# Designing a minibinder for a phage head-tail connector protein

The target is a phage gp6-like head-tail connector protein from Pseudomonas.

Target sequence: MSIQPTDLVSIERMREHLVIDSDDDSEDSLILLYASAALGWCLWFCDEPAWTVPAQVPAQVAIAMLLVLTDFYEHRSSQAEIQLYENKAAKAMLFSCRNWYGGPLPVEGSNGTGTA

Starting minibinder, 93 residues: GKPLLPSQYDPDSGEPMLPGISLKEIKELFKEYEVSAADIAEAEELYRAAVKAYLEDREAFSRAMKRIFSILIARGKYSAEEQRAMAIAEEAQ

Backbone model:
Amino acid sequence: MSIQPTDLVSIERMREHLVIDSDDDSEDSLILLYASAALGWCLWFCDEPAWTVPAQVPAQVAIAMLLVLTDFYEHRSSQAEIQLYENKAAKAMLFSCRNWYGGPLPVEGSNGTGTA
Amino acid sequence: GKPLLPSQYDPDSGEPMLPGISLKEIKELFKEYEVSAADIAEAEELYRAAVKAYLEDREAFSRAMKRIFSILIARGKYSAEEQRAMAIAEEAQ
């Protein structure tokens, strides 16, 4: 996808969100790496093929991207795994705009009944 | 509308097996964000509508699910970090 984090939120506003001084660009490369991962996850979660340019992406995706970026940034020196689906506010934002037509994940006990 | 097929219910709990999230999880999430009892009741009605639509009308299913979480976004009590993210994203629009 050609949509970049900075198409949705400027690097300056990402610093503001992370409570980094507005003139401190020393971590910008790292912030953008995390924002790219966060946006990629958000777009994957929503699975909406109609979003091909930044203007089509709902604000809720930008909100979720910022929340997930914070999770990555605040845990950057930790060995702990981040459970992205456990960010409840980010998930709520994405659920409000995701493509629900993609079909359900199978429940373990029911996947054999959908064979035809 | 038609009732769900037996295979569309969790045989152990009797709850509908809808993609992504159960009604119990929705109610717990709404309570965690301090959504009012009236708004939780509305979300529950929408979930039941989603259950009825799930295999018969995919657009109605999608609208019901999206609307449930729009209630949470509009009515929930959010942390300062979450409010900041919302303000930044709104300003970028």
């Amino acid at each position: 996808m050609s949509i970049q984090p900075t198409d949705l939120v400027s690097i300056e506003r990402m610093r503001e969100h992370l409570v980094i001084d507005s003139d401190d660009d020393s971590e910008d490369s790292l912030i953008l790496l995390y924002a790219s991962a966060a946006l990629g996850w958000c777009l994957w979660f929503c699975d909406e093929p109609a979003w091909t340019v930044p203007a089509q992406v709902p604000a809720q995706v930008a909100i979720a991207m910022l929340l997930v970026l914070t999770d990555f940034y605040e845990h950057r020196s930790s060995q702990a795994e981040i459970q992205l689906y456990e960010n409840k506010a980010a998930k709520a934002m994405l659920f409000s705009c995701r493509n629900w037509y993609g079909g359900p994940l199978p429940v373990e006990g029911s996947n054999g009944t959908g064979t035809a | 509308g038609k009732p769900l097929l037996p295979s569309q219910y969790d045989p152990d709990s009797g709850e509908p097996m809808l993609p992504g999230i159960s009604l119990k999880e929705i109610k717990e999430l709404f309570k965690e964000y301090e959504v009012s009892a009236a708004d939780i009741a509305e979300a529950e009605e929408l979930y039941r509508a989603a259950v009825k639509a799930y295999l018969e009308d995919r657009e109605a299913f999608s609208r019901a699910m999206k609307r449930i979480f729009s209630i949470l976004i509009a009515r929930g009590k959010y942390s300062a970090e979450e409010q900041r993210a919302m303000a930044i994203a709104e300003e970028a629009q």

The site spans a helical face of the target, including Ile63, Leu67 and Lys88 to Cys97, and a loop carrying Trp100 and Tyr101. All structures and binding changes here are computed predictions, not measurements.

Each trial modifies the parent sequence, the best design so far. Substituted residues belong to the binder, and the partners they touch belong to the target.

## Helix 3 and its surroundings

Trial 1. Phe69 in helix 3 rests on Ala92, Phe95 and Ser96, and Glu82 in helix 4 on Ala89. Does Phe69Ile + Glu82Tyr damage the interface?

Result: Yes, binding likely suffers greatly, and no reliable bound arrangement emerges. Isoleucine may cover less surface than the ring, or tyrosine may crowd its neighbors.

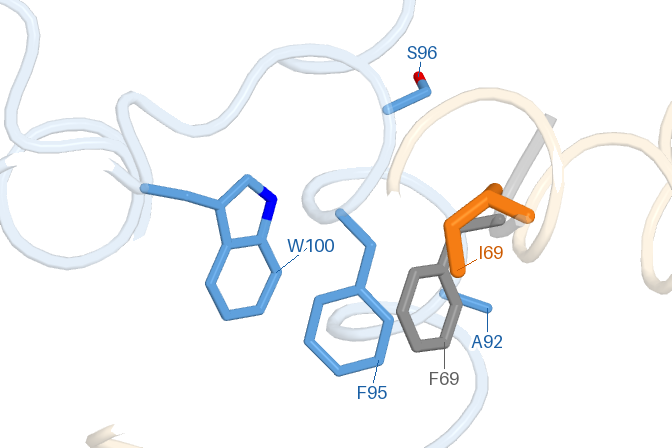
Phe69Ile near target Ala92, Phe95 and Ser96, with the old side chain gray, the new one orange and target residues blue. Dashes in these pictures mark polar contacts in a single prediction; the text goes by what most predictions agree on, which may be fewer bonds.

Trial 2. In helix 3, Met65 touches Trp100, and Lys66 touches Ser96, Cys97 and Trp100. Glu82 meets Ala89. With Met65Gln + Lys66Glu + Glu82Tyr, would the binder hold more firmly?

Result: No, the predicted hold is far weaker, with no dependable placement. Polar groups may suit Trp100 poorly, though Tyr82 could also be responsible.

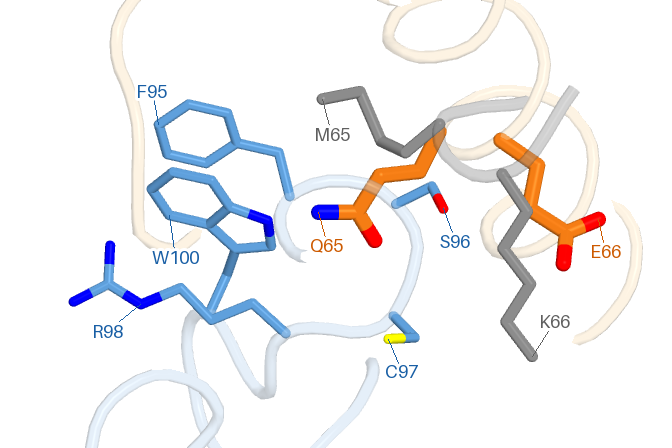
Met65Gln and Lys66Glu near target Ser96, Cys97 and Trp100.

Trial 3. Lys66 lies against Ser96, Cys97 and Trp100, while Ser70, a turn along, only grazes Ser96. Is Lys66Leu + Ser70Asn expected to enhance or reduce affinity?

Result: It is expected to enhance it, and becomes the parent sequence. Leu66 keeps all three partners without carrying a charge, and Asn70 hydrogen-bonds to the Ser96 backbone. Either could help. Binder Phe69 also trades Ala92 for Trp100.

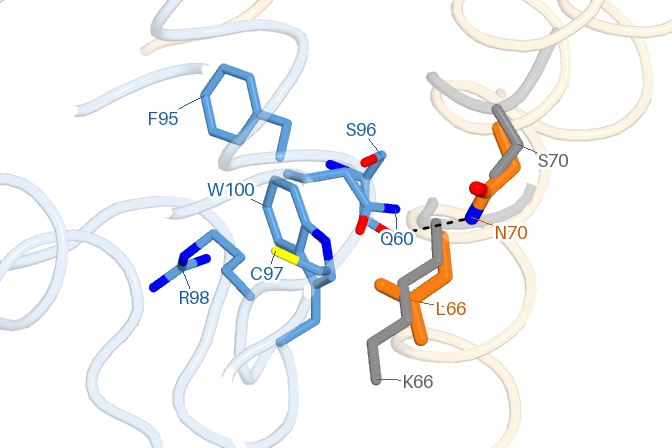
Lys66Leu and Ser70Asn near target Ser96, Cys97 and Trp100.

Trial 4. Tyr54 in helix 2 touches Pro104, Phe69 touches Phe95, Ser96 and Trp100, and loop residue Tyr78 touches Met93. Is Tyr54Phe + Phe69Leu + Tyr78Val predicted to be the better binder?

Result: No, it is predicted far worse, with no trustworthy pose. Losing two aromatic rings may leave gaps.

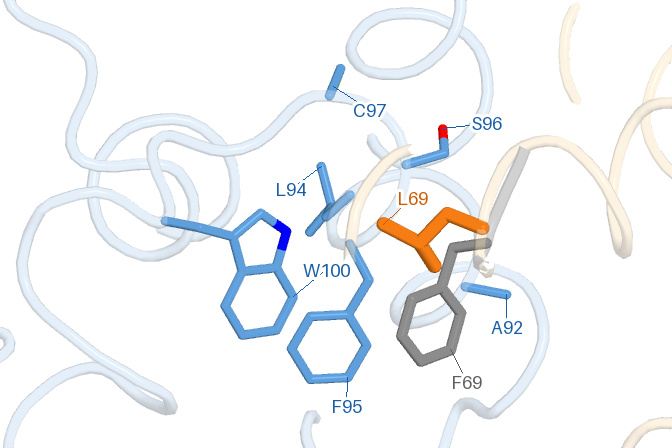
Phe69Leu, laid onto the earlier pose, near target Phe95, Ser96 and Trp100.

Trial 5. Ser62 in helix 3 brushes Trp100 and Tyr101, and Leu66 covers Ser96, Cys97 and Trp100. Is Ser62Asn + Leu66Lys bad news for binding?

Result: Yes, predicted binding declines. Asn62 gains packing and a backbone hydrogen bond with Trp100, but Lys66 retains only Cys97, and binder Glu81 loses its bond to Thr70. Reduced nonpolar contact at 66 may outweigh the gain.

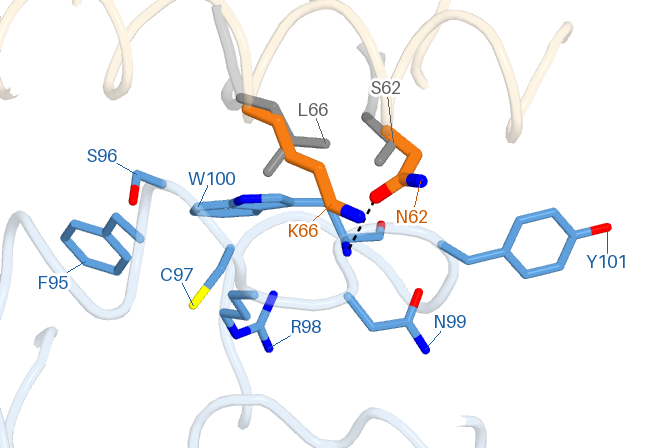
Ser62Asn and Leu66Lys near target Cys97, Trp100 and Tyr101.

Trial 6. Phe61 and Met65 in helix 3 both lean on Trp100, and Glu82 on Ala89. Does Phe61Leu + Met65Tyr + Glu82Asp harm the interface?

Result: Yes, binding likely suffers badly, and the binder finds no clear position. Moving the ring from 61 to 65 may spoil the fit around Trp100, or aspartate may be too short.

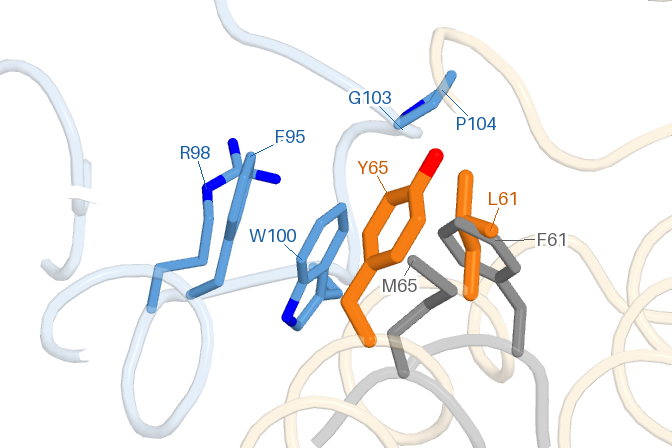
Phe61Leu and Met65Tyr, laid onto the earlier pose, near target Phe95 and Trp100.

## Helix 1 and the middle of helix 3

Trial 7. Leu29 in helix 1 lies along Lys88, while Arg84 in helix 4 skims Glu16, His17 and Val19. Would Leu29Gln + Arg84Gln grip more firmly?

Result: No, much less firmly, by prediction. Gln29 hydrogen-bonds to the Lys88 backbone and Gln84 to His17, but the binder shifts and its Leu66 loses all three partners. The new bonds apparently cannot repay that packing.

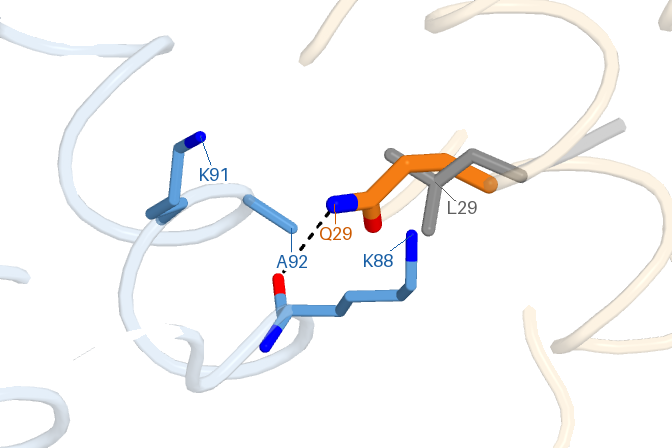
Leu29Gln near target Lys88, Lys91 and Ala92.

Trial 8. Leu29 contacts Lys88, and Tyr54 contacts Pro104. Should Leu29Phe + Tyr54Leu raise or lower affinity?

Result: It is expected to lower it sharply, leaving the pose uncertain. Both new residues are hydrophobic, so shape may matter, but no contacts are available to explain the loss.

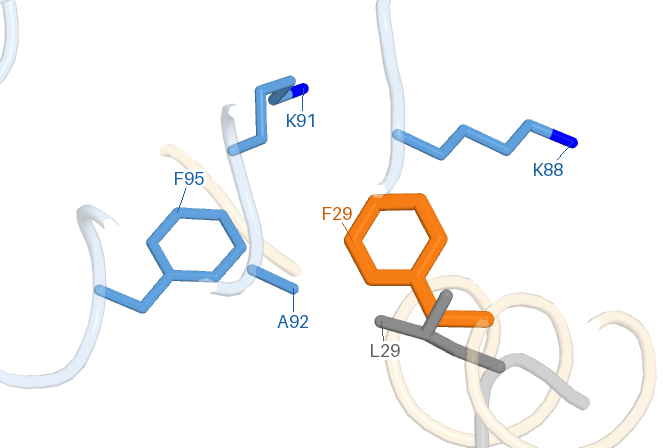
Leu29Phe near target Lys88, Ala92 and Phe95.

Trial 9. Ser62 grazes Trp100 and Tyr101, Ile73 in helix 3 touches Met93 and Ser96, and Glu82 meets Ala89. Is Ser62Asp + Ile73Val + Glu82Asp the better binder?

Result: No, it is predicted much worse, without a credible complex. A charge beside the aromatic loop, or shorter side chains at 73 and 82, could be responsible.

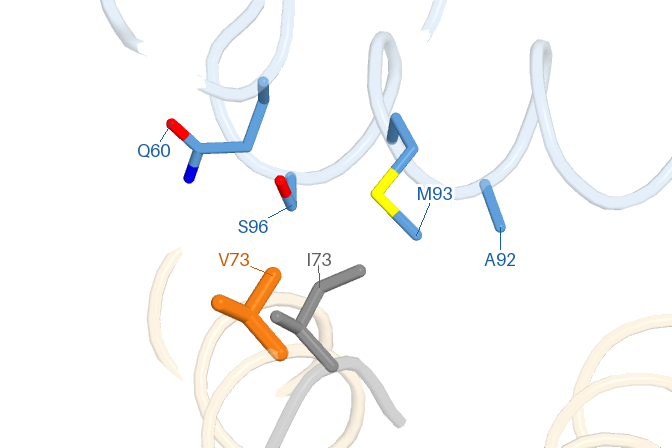
Ile73Val, laid onto the earlier pose, near target Ala92, Met93 and Ser96.

Trial 10. Loop residue Leu18 has no lasting partner, Phe69 touches Phe95, Ser96 and Trp100, and Asn70 bonds to Ser96. Is Leu18Ala + Phe69Gly + Asn70Tyr bad news?

Result: Yes, predicted binding falls steeply. Ala18 stays unengaged, while Gly69 and Tyr70 hardly reach the target. Losing the ring and hydrogen bond probably outweighs new contacts elsewhere, and glycine may also loosen the helix.

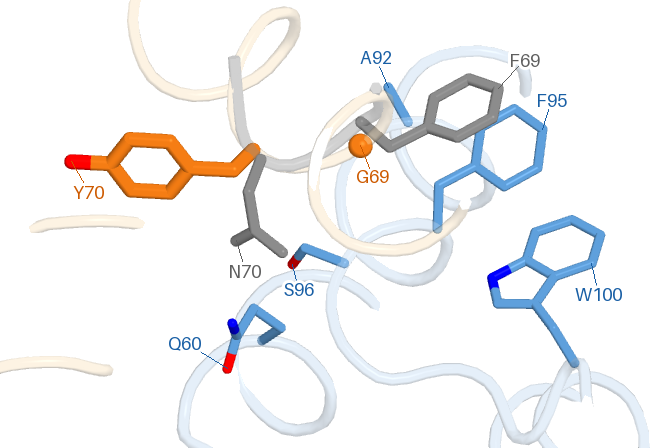
Phe69Gly and Asn70Tyr near target Phe95, Ser96 and Trp100.

## Helix 4 and the ends of helix 3

Trial 11. Leu18 makes no stable contact, while Glu81 in helix 4 touches Leu67 and hydrogen-bonds to Thr70. Does Leu18Pro + Glu81Arg damage the interface?

Result: No, binding likely holds about level, and the parent sequence stays. Pro18 remains unengaged. Arg81 touches His17 and Thr70 and forms a salt bridge with Glu74, perhaps merely replacing what glutamate supplies.

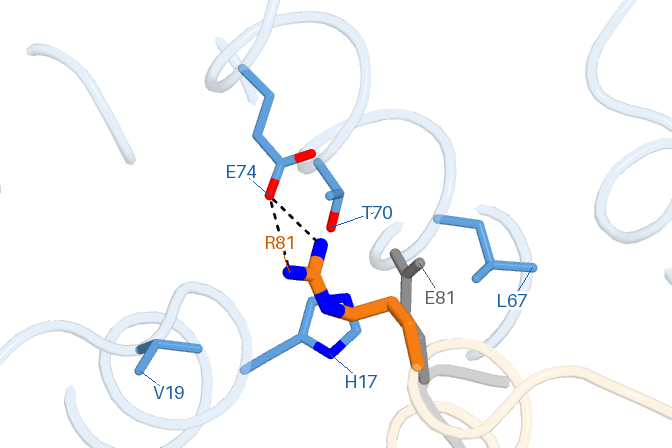
Glu81Arg near target His17, Thr70 and Glu74.

Trial 12. Loop residue Gln8 has no regular partner, Ile73 touches Met93 and Ser96, and Glu81 touches Leu67 and Thr70. Would Gln8Glu + Ile73Pro + Glu81Arg hold more firmly?

Result: No, the modelled hold is far weaker, with no settled pose. Since trial 11 tolerates Arg81, helix-breaking Pro73 is the leading suspect.

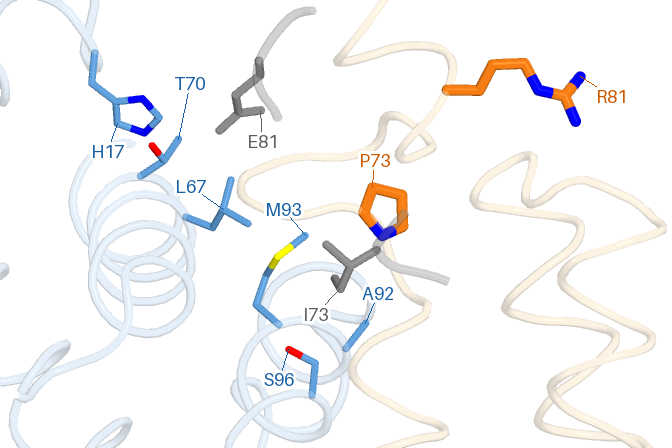
Ile73Pro and Glu81Arg, laid onto the earlier pose, near target Leu67, Thr70, Met93 and Ser96.

Trial 13. Phe61 rests on Trp100, and Ala89 in helix 4 on Ala62 and Ile63. Is Phe61Ser + Ala89Met affinity-enhancing or affinity-reducing?

Result: It is expected to be strongly reducing. Ser61 only brushes Tyr101, Met89 adds no partners, and the shifted binder loses its Asn70 hydrogen bond. Lost aromatic packing or crowding at 89 could explain this.

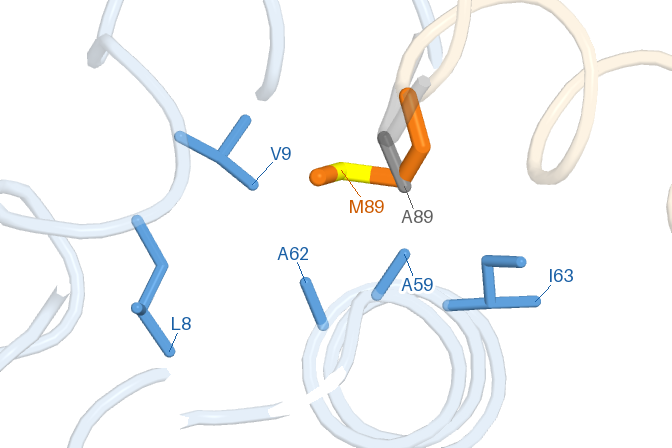
Ala89Met near target Ala59, Ala62 and Ile63.

Trial 14. Arg58 in helix 3 lies on Tyr101, and Glu82 on Ala89. Is Arg58Lys + Glu82Ser predicted to bind better?

Result: No, it is predicted far worse. Lys58 keeps Tyr101, but Ser82 scarcely reaches Leu67 and Ala89. Binder Leu66 loses Ser96 and Trp100, and Asn70 loses its hydrogen bond, suggesting that these modest changes unsettle helix 3.

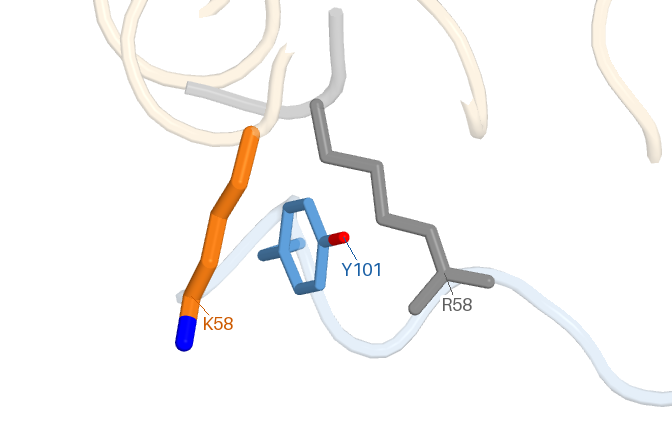
Arg58Lys near target Tyr101.

Trial 15. Leu18 is unengaged, Glu59 in helix 3 touches Tyr101, and Glu81 touches Leu67 and Thr70. Is Leu18Pro + Glu59Met + Glu81Arg bad news?

Result: No, predicted binding improves, and this becomes the parent sequence. The pose shifts, Arg81 pairs with Glu74, and Met59 reaches both Tyr101 and Pro106. Only Met59 distinguishes this from trial 11, so it earns the credit in this background, probably because a flexible nonpolar chain suits those rings.

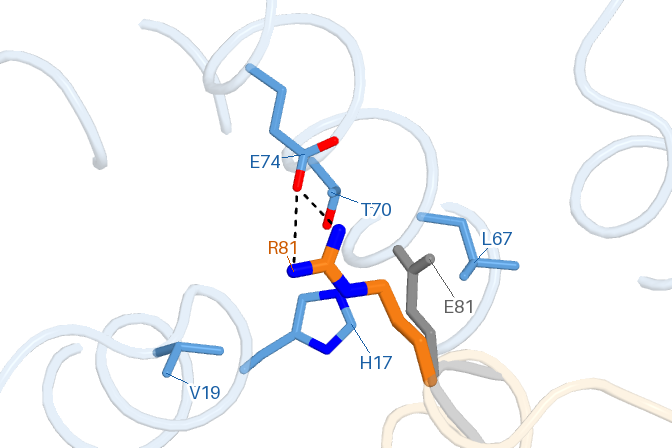
Glu81Arg near target His17, Thr70 and Glu74.

## Around the target's Met93 and Ser96

Trial 16. Loop residue Leu5 touches Trp44 and Tyr85, Ile73 touches Ala92, Met93 and Ser96, and Ala89 touches Ala62 and Ile63. Does Leu5Ile + Ile73Leu + Ala89Leu damage the interface?

Result: Yes, binding likely suffers. Ile5 disengages and Leu73 loses Ala92. Leu89 gains target Leu66, but binder Ile88 loses that contact as the pose shifts. Extra bulk at 89 may displace helix 4.

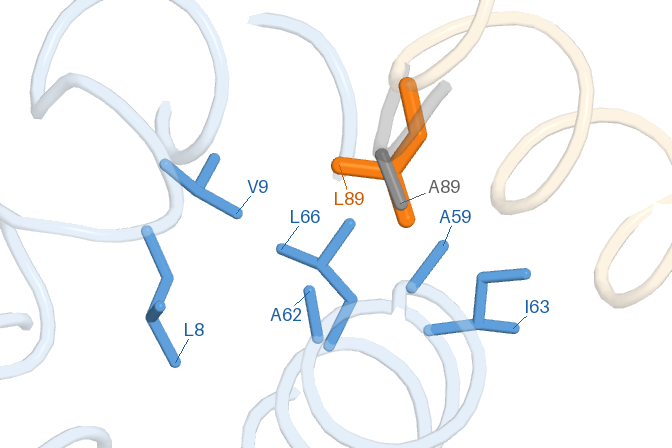
Ala89Leu near target Ala62, Ile63 and Leu66.

Trial 17. Tyr33 in helix 1 touches Lys88 and hydrogen-bonds to the Ala89 backbone. Met65 meets Trp100, and Ile73 spans Ala92, Met93 and Ser96. Would Tyr33Leu + Met65Trp + Ile73Tyr hold more firmly?

Result: No, the computed hold is much weaker, with no convincing placement. Leucine cannot supply tyrosine's hydrogen bond, and two large rings may overfill the interface.

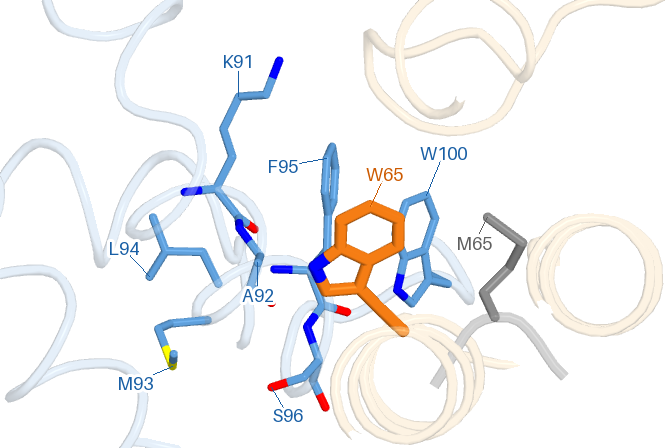
Met65Trp, laid onto the earlier pose, near target Phe95 and Trp100.

Trial 18. Leu66 covers Ser96, Cys97 and Trp100, and Ile73 covers Ala92, Met93 and Ser96. Should Leu66Lys + Ile73Ala enhance or reduce affinity?

Result: A large reduction is expected. Lys66 misses Trp100, and Ala73 only grazes Met93. The binder shifts, losing its Asn70 bond and Met59's contact with Pro106. Both substitutions plausibly weaken hydrophobic anchoring.

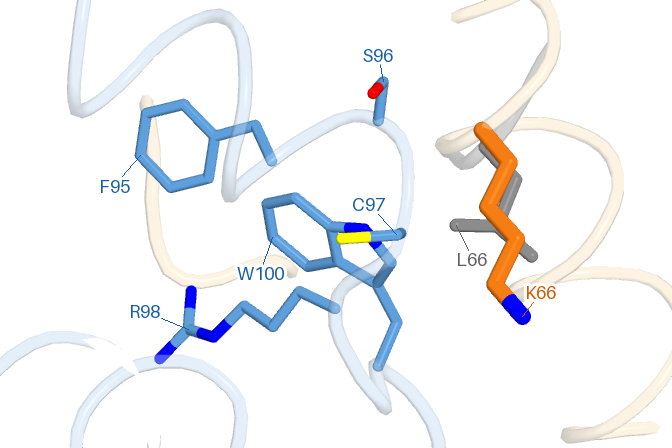
Leu66Lys near target Ser96, Cys97 and Trp100.

Trial 19. Phe69 touches Phe95, Ser96 and Trp100, Asn70 bonds to Ser96, and Arg81 pairs with Glu74. Is Phe69Leu + Asn70Gln + Arg81Tyr the better binder?

Result: No, it is predicted far worse, with no reliable pose. It removes a ring and a charge and lengthens a hydrogen-bonding side chain, any of which could matter.

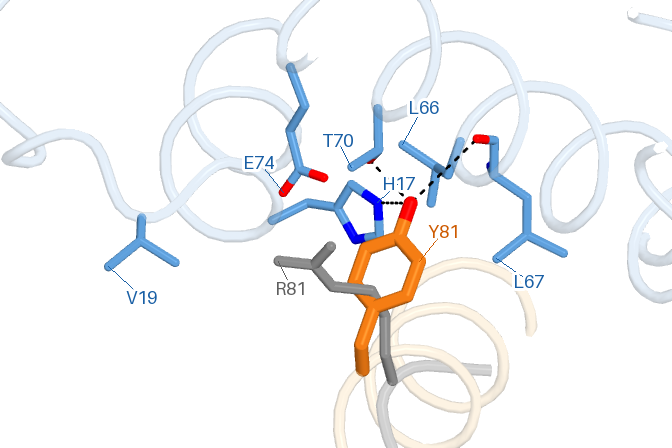
Arg81Tyr near target His17, Thr70 and Glu74.

## What this target wants

The best design comes from trial 15 and carries Leu18Pro + Glu59Met + Lys66Leu + Ser70Asn + Glu81Arg. It is predicted to bind better than the start, with a confidently modelled interface.

Final sequence: GKPLLPSQYDPDSGEPMPPGISLKEIKELFKEYEVSAADIAEAEELYRAAVKAYLEDRMAFSRAMLRIFNILIARGKYSAREQRAMAIAEEAQ

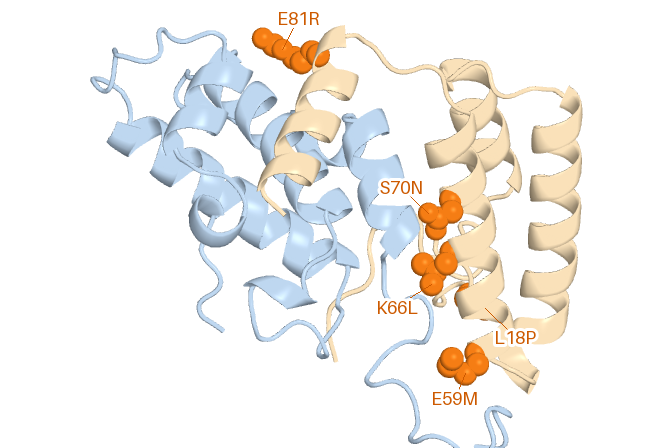
The final complex, with the target pale blue, the binder pale orange and side chains that differ from the start as orange spheres.

The predictions favor a closely fitted, largely nonpolar helix 3 against the target's stretch from Ala92 to Pro106. On the binder, that means methionine at 59 and 65, phenylalanine at 61 and 69, leucine at 66 and isoleucine at 73, with Asn70 bonding to the target's Ser96 backbone.

In helix 4, they favor keeping Ala89 small and Glu82 in place, while position 81 accepts glutamate or arginine. In helix 1, binder Leu29, Glu32 and Tyr33 hold the target's Lys88 through packing and a salt bridge.

They disfavor charge at binder position 66, loss of the rings at 61 and 69, proline at 73, added bulk at 65 or 89, and new hydrogen bonds gained at the cost of packing. Because every trial combines substitutions, most of these preferences remain inferences.